The starting design was a 124-residue nanobody (VHH) modelled against a DUF3263 domain-containing protein from Actinomycetes. None of these binders was made or assayed, and every structure and binding effect described is a prediction. Residues are numbered sequentially along each chain, not by an antibody scheme.

Target sequence: MPCQDELSAEERAILEVETSWWTIAATKERAIEQRLGISTTRYYLLLSQLLDDERAWHYDPPLIGRLRDLRDQRLAERGSTVFPENSHIR

Starting nanobody: QVQLQQSGGGLVQAGGSLRLSCAASGRTSSIYAMGWFRQAPGKEREFVGGIQWYNGRTTYADSVRGRFTISRDDAKATVYLQMNSLKPEDTAVYYCATAVEYLVGGSRISENIWGQGTQVTVSS

Structure prediction before any mutation:
Amino acid sequence: MPCQDELSAEERAILEVETSWWTIAATKERAIEQRLGISTTRYYLLLSQLLDDERAWHYDPPLIGRLRDLRDQRLAERGSTVFPENSHIR
Amino acid sequence: QVQLQQSGGGLVQAGGSLRLSCAASGRTSSIYAMGWFRQAPGKEREFVGGIQWYNGRTTYADSVRGRFTISRDDAKATVYLQMNSLKPEDTAVYYCATAVEYLVGGSRISENIWGQGTQVTVSS
């Protein structure tokens, strides 16, 4: 049985939104709706699966590399409730 | 945070050229794209062109393709817009924009940061 070597149209569209949402719509959520017509929750579920997918890596290595780094920064910040750009929380 | 400083712009005759620049400072590691929008009087702001920082890929609006060129200086976090063969319909305020993305406390922050704008006027 041949492995699927290419991303689906939906998978490619998700990666396109990650790179270009800022040119498509005023917000990322609106760009997701306009381009894909899916919920934000489903969008991020599918994106998280793509981050660990070799097909996505081969499709756009710089993008996947950046998104994995962003994920790794999130893990490094686990347990923090203080945002760096906010001075104080009362 | 990221701050943007634009330079360039001004008055030029049709057929002429201008070069705009936009320098980012601050948390520049969060930048994943930079580019240009423009807004003519009485019209909505429109995308002109941009570059994805992590791969260098450029994208242009159809109305400027072949006439405008985006380039960058990675070390200075600066993007340039070379505008050639200018037409009166290119007259607008040009805004540099940067798309930034980072995580704070597990939350993804995705936002556009805008420059102050610069007037470009193309006379016939």

The nanobody sat against a mostly helical surface. Its A33, F37 and A99 gathered around target W22, with F47 on target T23 and both Y32 and S110 on target W21. In CDR2, Q52 met target T19, while Y54 and N55 covered the patch around target P62. CDR3 supplied the charged contacts: E101 formed salt bridges with target K28 and R66, and R108 with target E18, though each also lay near a like charge. Binder L103 and G106 reached the target helix carrying L70 and R74.

## Design 1: L103I

In CDR3, L103 had rested on target L70 and R74. The calculation favored isoleucine over the starting design. I103 kept both contacts and added target Q73 and E77, while the backbone of binder G106 gained hydrogen bonds to target E77 and R78. Binder Y32 lost its packing on target W21. Isoleucine branches closer to the backbone than leucine, which probably seated the loop better along this helix. This design became the current lead.

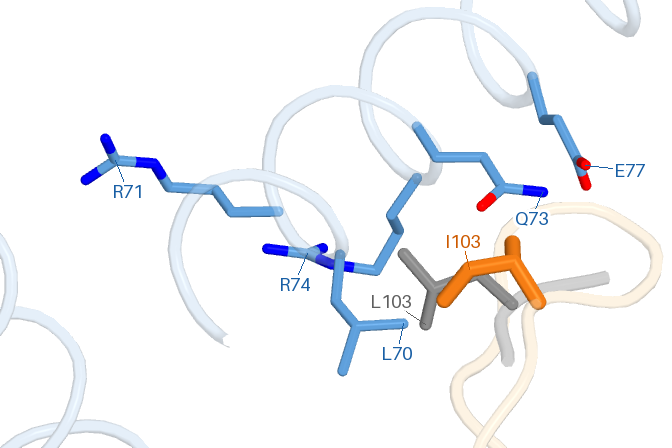
L103I near target L70, R71, Q73, R74 and E77, with the old side chain in gray, the new one in orange and the target residues in blue. Throughout, dashed lines are the polar contacts of just the one model drawn; the text counts only contacts that most of the models share.

## Design 2: Y32N

Y32, in CDR1, had hydrogen-bonded to target W21 and leaned on R66. The substitution was favored and joined L103I in the current lead. N32 retained only the R66 contact, while binder A99 picked up target W21 and binder E101 let go of target L70. The tyrosine's hydrogen bond was evidently dispensable, but these small exchanges did not clearly explain the gain.

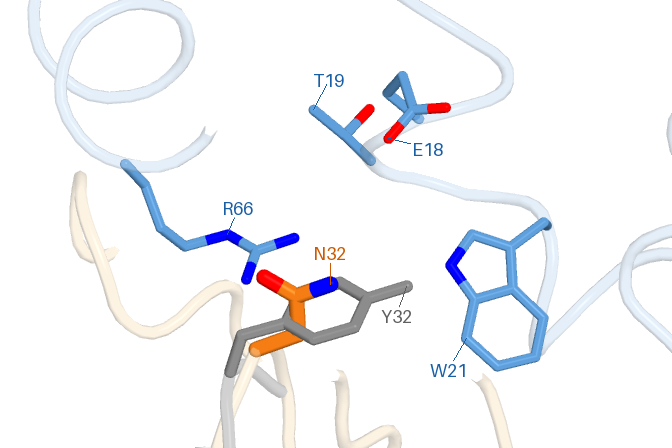
Y32N with target E18, T19, W21 and R66.

## Design 3: Y102F

Y102, in CDR3, had only grazed target L70. Removing its hydroxyl was strongly disfavored, and the design was dropped. No reliable binding pose emerged. So faint a contact could not account for this, although a polar group here may have mattered to the loop itself.

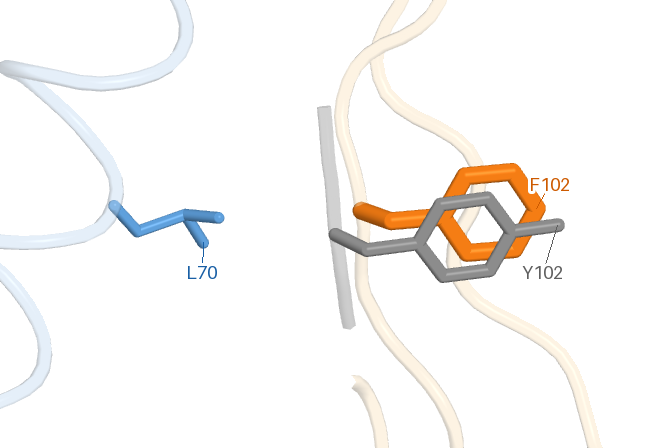
Y102F beside target L70.

## Design 4: N112L

Near the end of CDR3, N112 had lain against target W21. The calculation disfavored leucine, so asparagine stayed. L112 touched both W21 and W22, and binder E101 regained target L70, but binder A99 lost W21. Extra hydrophobic contact with the tryptophans brought no benefit, suggesting that a small polar side chain suited this spot better.

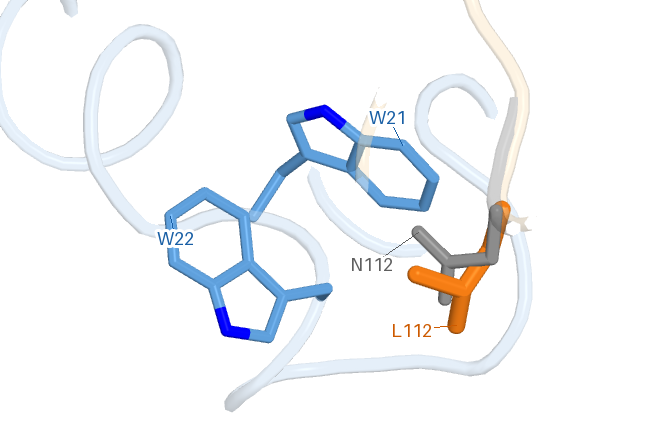
N112L with target W21 and W22.

## Design 5: N32F+S107H

N32 had touched only target R66, and S107 in CDR3 had no lasting contact with the target. Together the substitutions were favored, and both entered the current lead. F32 spread across target T19, W21, W22 and R66, while H107 reached I89 near the target's C-terminus. Binder E101 recovered target L70, and binder A99 lost W21. A nonpolar ring plausibly suited the tryptophans and the arginine's long side chain, but either substitution could have contributed to the gain.

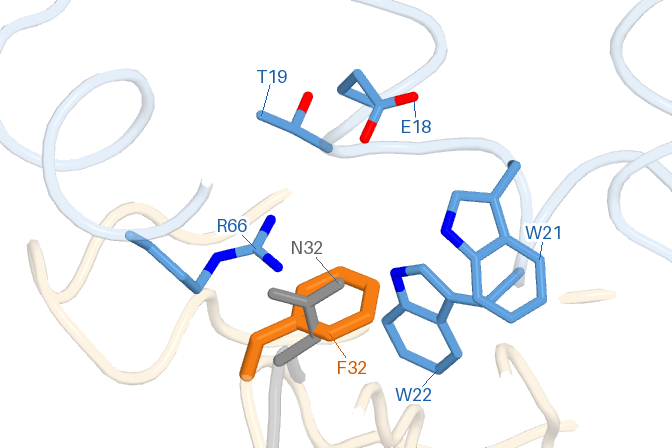
N32F among target E18, T19, W21, W22 and R66.

## Design 6: R108L

R108, in CDR3, had formed a salt bridge with target E18 while sitting close to the positive K28. Leucine was neither favored nor disfavored, and the current lead kept arginine. L108 packed against target L70 instead. Losing the salt bridge was probably offset by relief from charge repulsion and by the new hydrophobic contact.

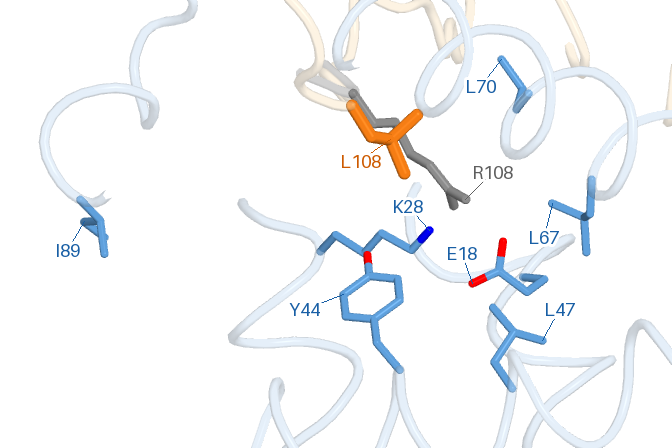
R108L with target E18, K28, Y44, L47, L67, L70 and I89.

## Design 7: G35L

G35, at the end of CDR1, had been in marginal contact with target W22. This design was heavily disfavored and set aside. The calculation could not settle on a pose. Glycine probably left room for the tryptophan among binder A33, F37 and A99, and leucine may have filled that space.

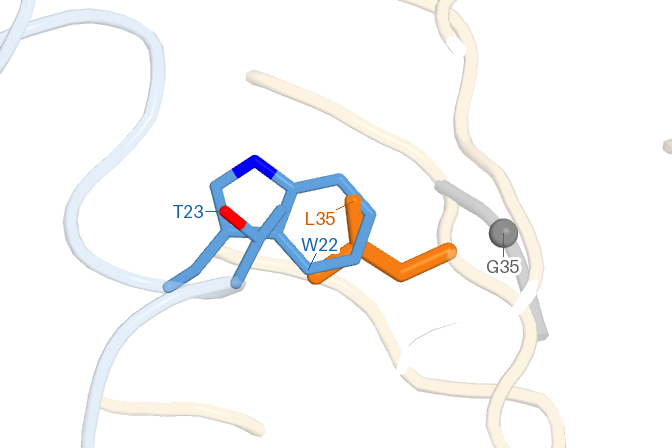
G35L, with the variant laid onto the earlier design's pose, next to target W22 and T23.

## Design 8: I103L

This substitution restored the original leucine where I103 had spanned target L70, Q73, R74 and E77. The calculation strongly disfavored it, and isoleucine was retained. L103 reached only L70 and R74, and the backbone of binder G105 lost a hydrogen bond to target E77. The result mirrored design 1 and reinforced the inference that side-chain shape here positioned the neighboring backbone.

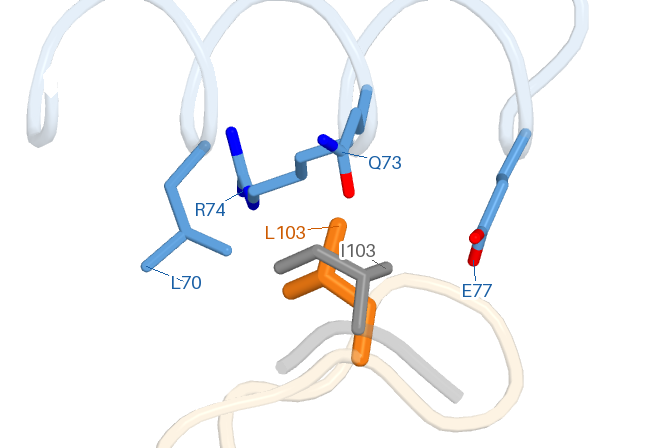
I103L with target L70, Q73, R74 and E77.

## Design 9: G105Y+E111V

In CDR3, the backbone of G105 had hydrogen-bonded to target E77, and E111 had just brushed target W21. The pair was sharply disfavored, leaving the current lead as it was. The nanobody shifted on the target, Y105 and V111 made only faint contact with E77 and W21 respectively, and binder Q52 came off target T19. Tyrosine may have denied the loop a conformation open to glycine, though its effect could not be separated from that of E111V.

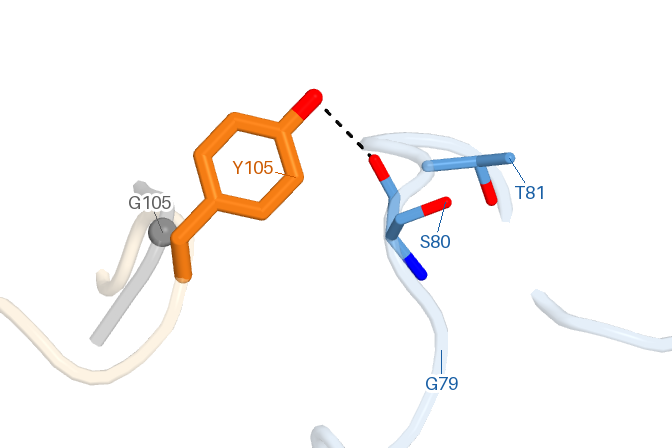
G105Y, with the old binder laid onto the new pose, near target G79, S80 and T81.

## Design 10: N112W

In the current lead, N112 now packed against target W22 and hydrogen-bonded to its backbone. Tryptophan was disfavored by a wide margin and was not kept. The variant had no dependable pose. Along with N112L, this suggested a site that wanted a compact hydrogen-bonding group and had little use for hydrophobic bulk.

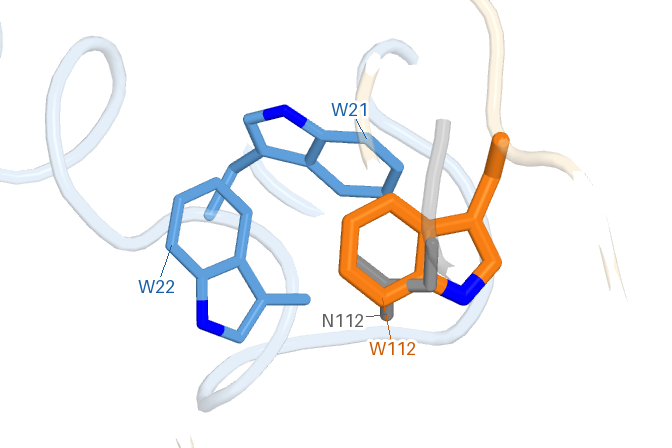
N112W beside target W21 and W22.

## Design 11: G106R+H107S

The backbone of G106 had hydrogen-bonded to target E77 and R78, and H107 had rested on target I89. The calculation disfavored the combination, so neither substitution was carried forward. R106 made a backbone hydrogen bond to target R74 instead, and S107 found no stable partner. Binder I103 and G105 both lost target E77. The loop's hold on the end of the helix appeared to loosen, perhaps for lack of glycine's flexibility, although losing the histidine may also have mattered.

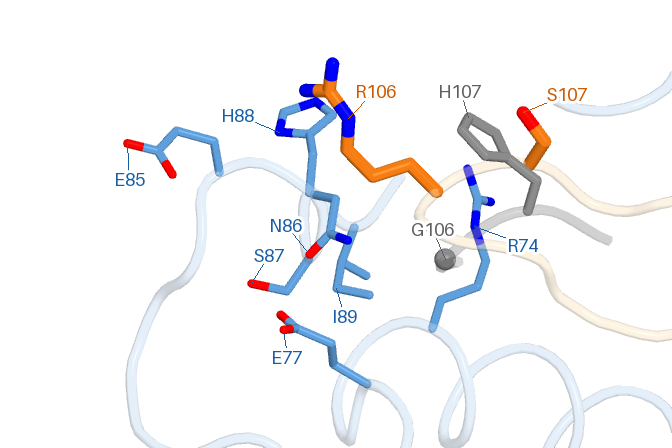
G106R+H107S with target R74, E77, E85, N86, S87, H88 and I89.

## Design 12: R57G

R57, in CDR2, had made no persistent contact with the target. The calculation was essentially indifferent to glycine, and the current lead stood. G57 made no persistent contact either, consistent with a position outside the working interface.

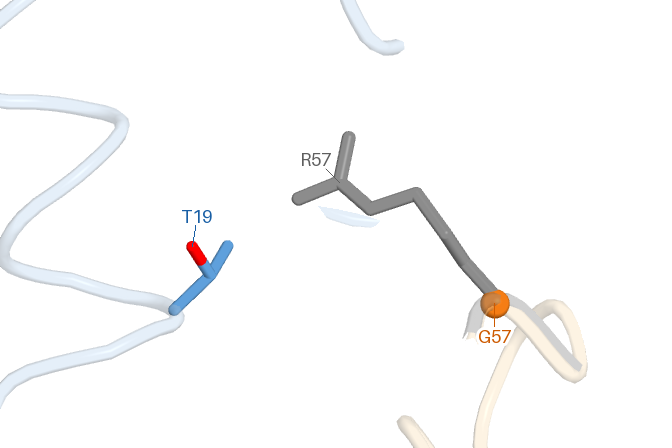
R57G with target T19.

## Design 13: G35R+R57V+H107F+N112L

G35 had skimmed target W22, R57 had no regular partner, H107 had touched target I89, and N112 had packed on W22 and bonded to its backbone. The set was strongly disfavored and discarded. No credible pose was found. Crowding by G35R was a plausible cause, given G35L, and N112L had already been disfavored alone. The design said little about R57V or H107F individually.

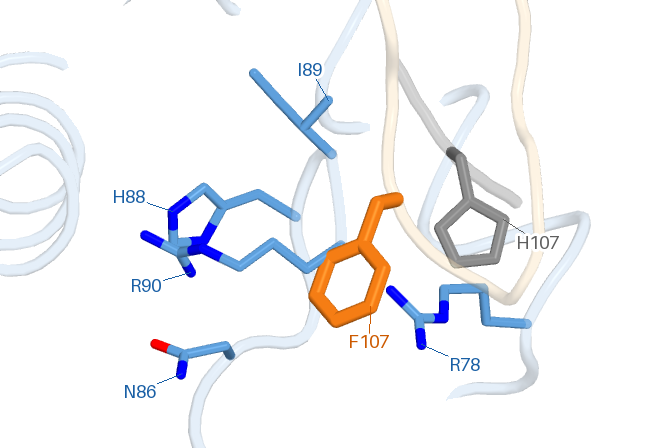
H107F, with the variant laid onto the earlier design's pose, near target R78, N86, H88, I89 and R90.

## Design 14: A33F

The methyl group of A33, in CDR1, had packed against target W22. Phenylalanine proved heavily disfavored, and alanine remained. The complex could not be modelled with confidence. As at binder position 35, a large side chain probably took space that the tryptophan needed.

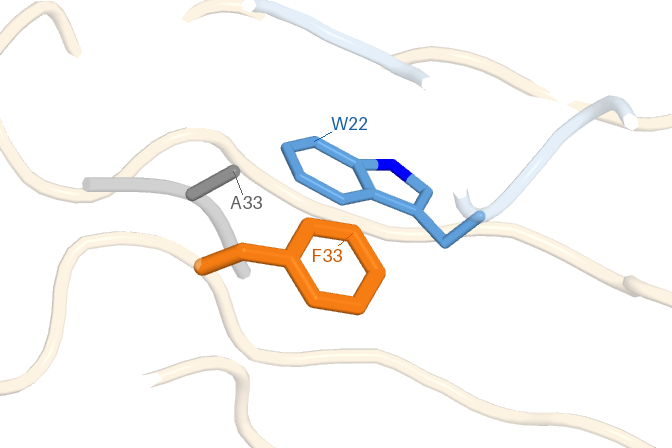
A33F next to target W22.

## Design 15: M34D+Q52T+Y102D+R108L

M34 in CDR1 had lightly touched target W22, Q52 had packed on T19, and Y102 had grazed L70. R108 had paired with target E18, close to K28. The calculation favored this combination, and all four substitutions passed into the current lead.

D34 remained marginal to W22, T52 only brushed T19 and W22, D102 had no consistent target contact, and L108 packed on L70. Elsewhere, binder Y54 gained a hydrogen bond to target D60, and binder A99 and E101 took up target W21 as F32 released it. Since R108L alone had been neutral, the gain probably needed at least one of the other substitutions, perhaps through subtle resettling of the loops. Y102D also showed that an aromatic ring was not essential there, at least in this combination.

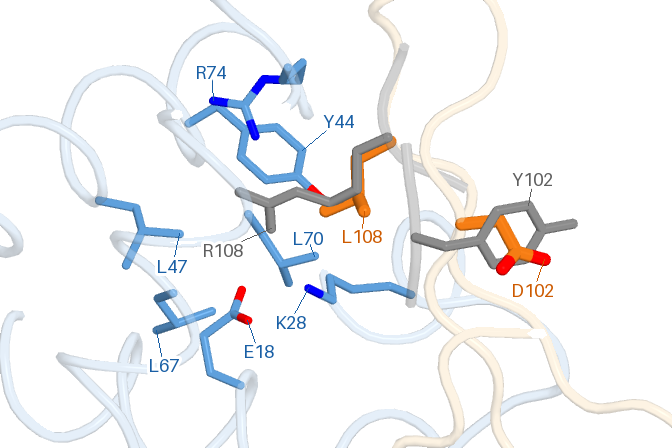
R108L+Y102D with target E18, K28, Y44, L47, L67, L70 and R74.

## Design 16: F32K+G35F+L108Y+S110V

F32 had covered target T19, W22 and R66, G35 had been at the edge of W22, and L108 had rested on L70. S110 had packed against target W21 and K28, with a backbone-to-backbone hydrogen bond to K28. This design was strongly disfavored, and the current lead was unchanged. It yielded no trustworthy pose. G35F may have crowded W22, and K32 would have placed a positive charge near target R66, but no single substitution could be blamed.

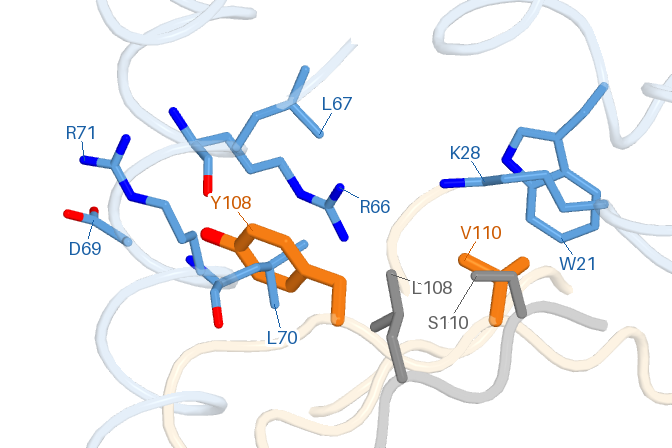
L108Y+S110V, with the variant laid onto the earlier design's pose, near target W21, K28, R66, L67, D69, L70 and R71.

## The resulting nanobody

Design 15 was the best overall. It carried Y32F+M34D+Q52T+Y102D+L103I+S107H+R108L relative to the start, was strongly favored over it, and had a confidently predicted interface.

Final nanobody: QVQLQQSGGGLVQAGGSLRLSCAASGRTSSIFADGWFRQAPGKEREFVGGITWYNGRTTYADSVRGRFTISRDDAKATVYLQMNSLKPEDTAVYYCATAVEDIVGGHLISENIWGQGTQVTVSS

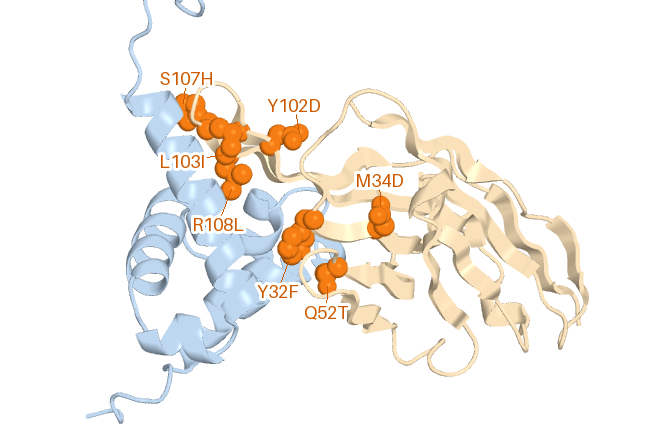
The whole final complex, with the target in pale blue, the binder in pale orange and the side chains that differ from the start as orange spheres.

## What the predictions favored

The modelled interface centered on target W21 and W22. The predictions favored aromatic residues at binder 32, 37 and 47 around W22, with small A33, G35 and A99 apparently leaving it room. Alongside, the compact, polar N112 hydrogen-bonded to the backbone of target W22 and A25, while N112 and S110 made backbone-to-backbone bonds to target A26 and K28 respectively. Binder E101 supplied a negative charge for target K28 and R66, and Y54 covered target T19, P62 and L63 while bonding to D60. Neither E101 nor Y54 was varied, so their value was inferred from contacts alone.

Along the target helix from L70 to R78, the predictions favored isoleucine over leucine at binder 103, followed by glycines at 105 and 106 that kept the backbone close to target E77 and R78, although both glycines were replaced only alongside other substitutions. In the final model, binder H107 hydrogen-bonded to target R78 and L108 packed on target L70. The salt bridge from binder 108 and the side chain at 57 were dispensable.

The predictions argued against bulk at binder 33 and 35, hydrophobic replacements at 112, and phenylalanine at 102, where polar tyrosine and aspartate both appeared in favored designs.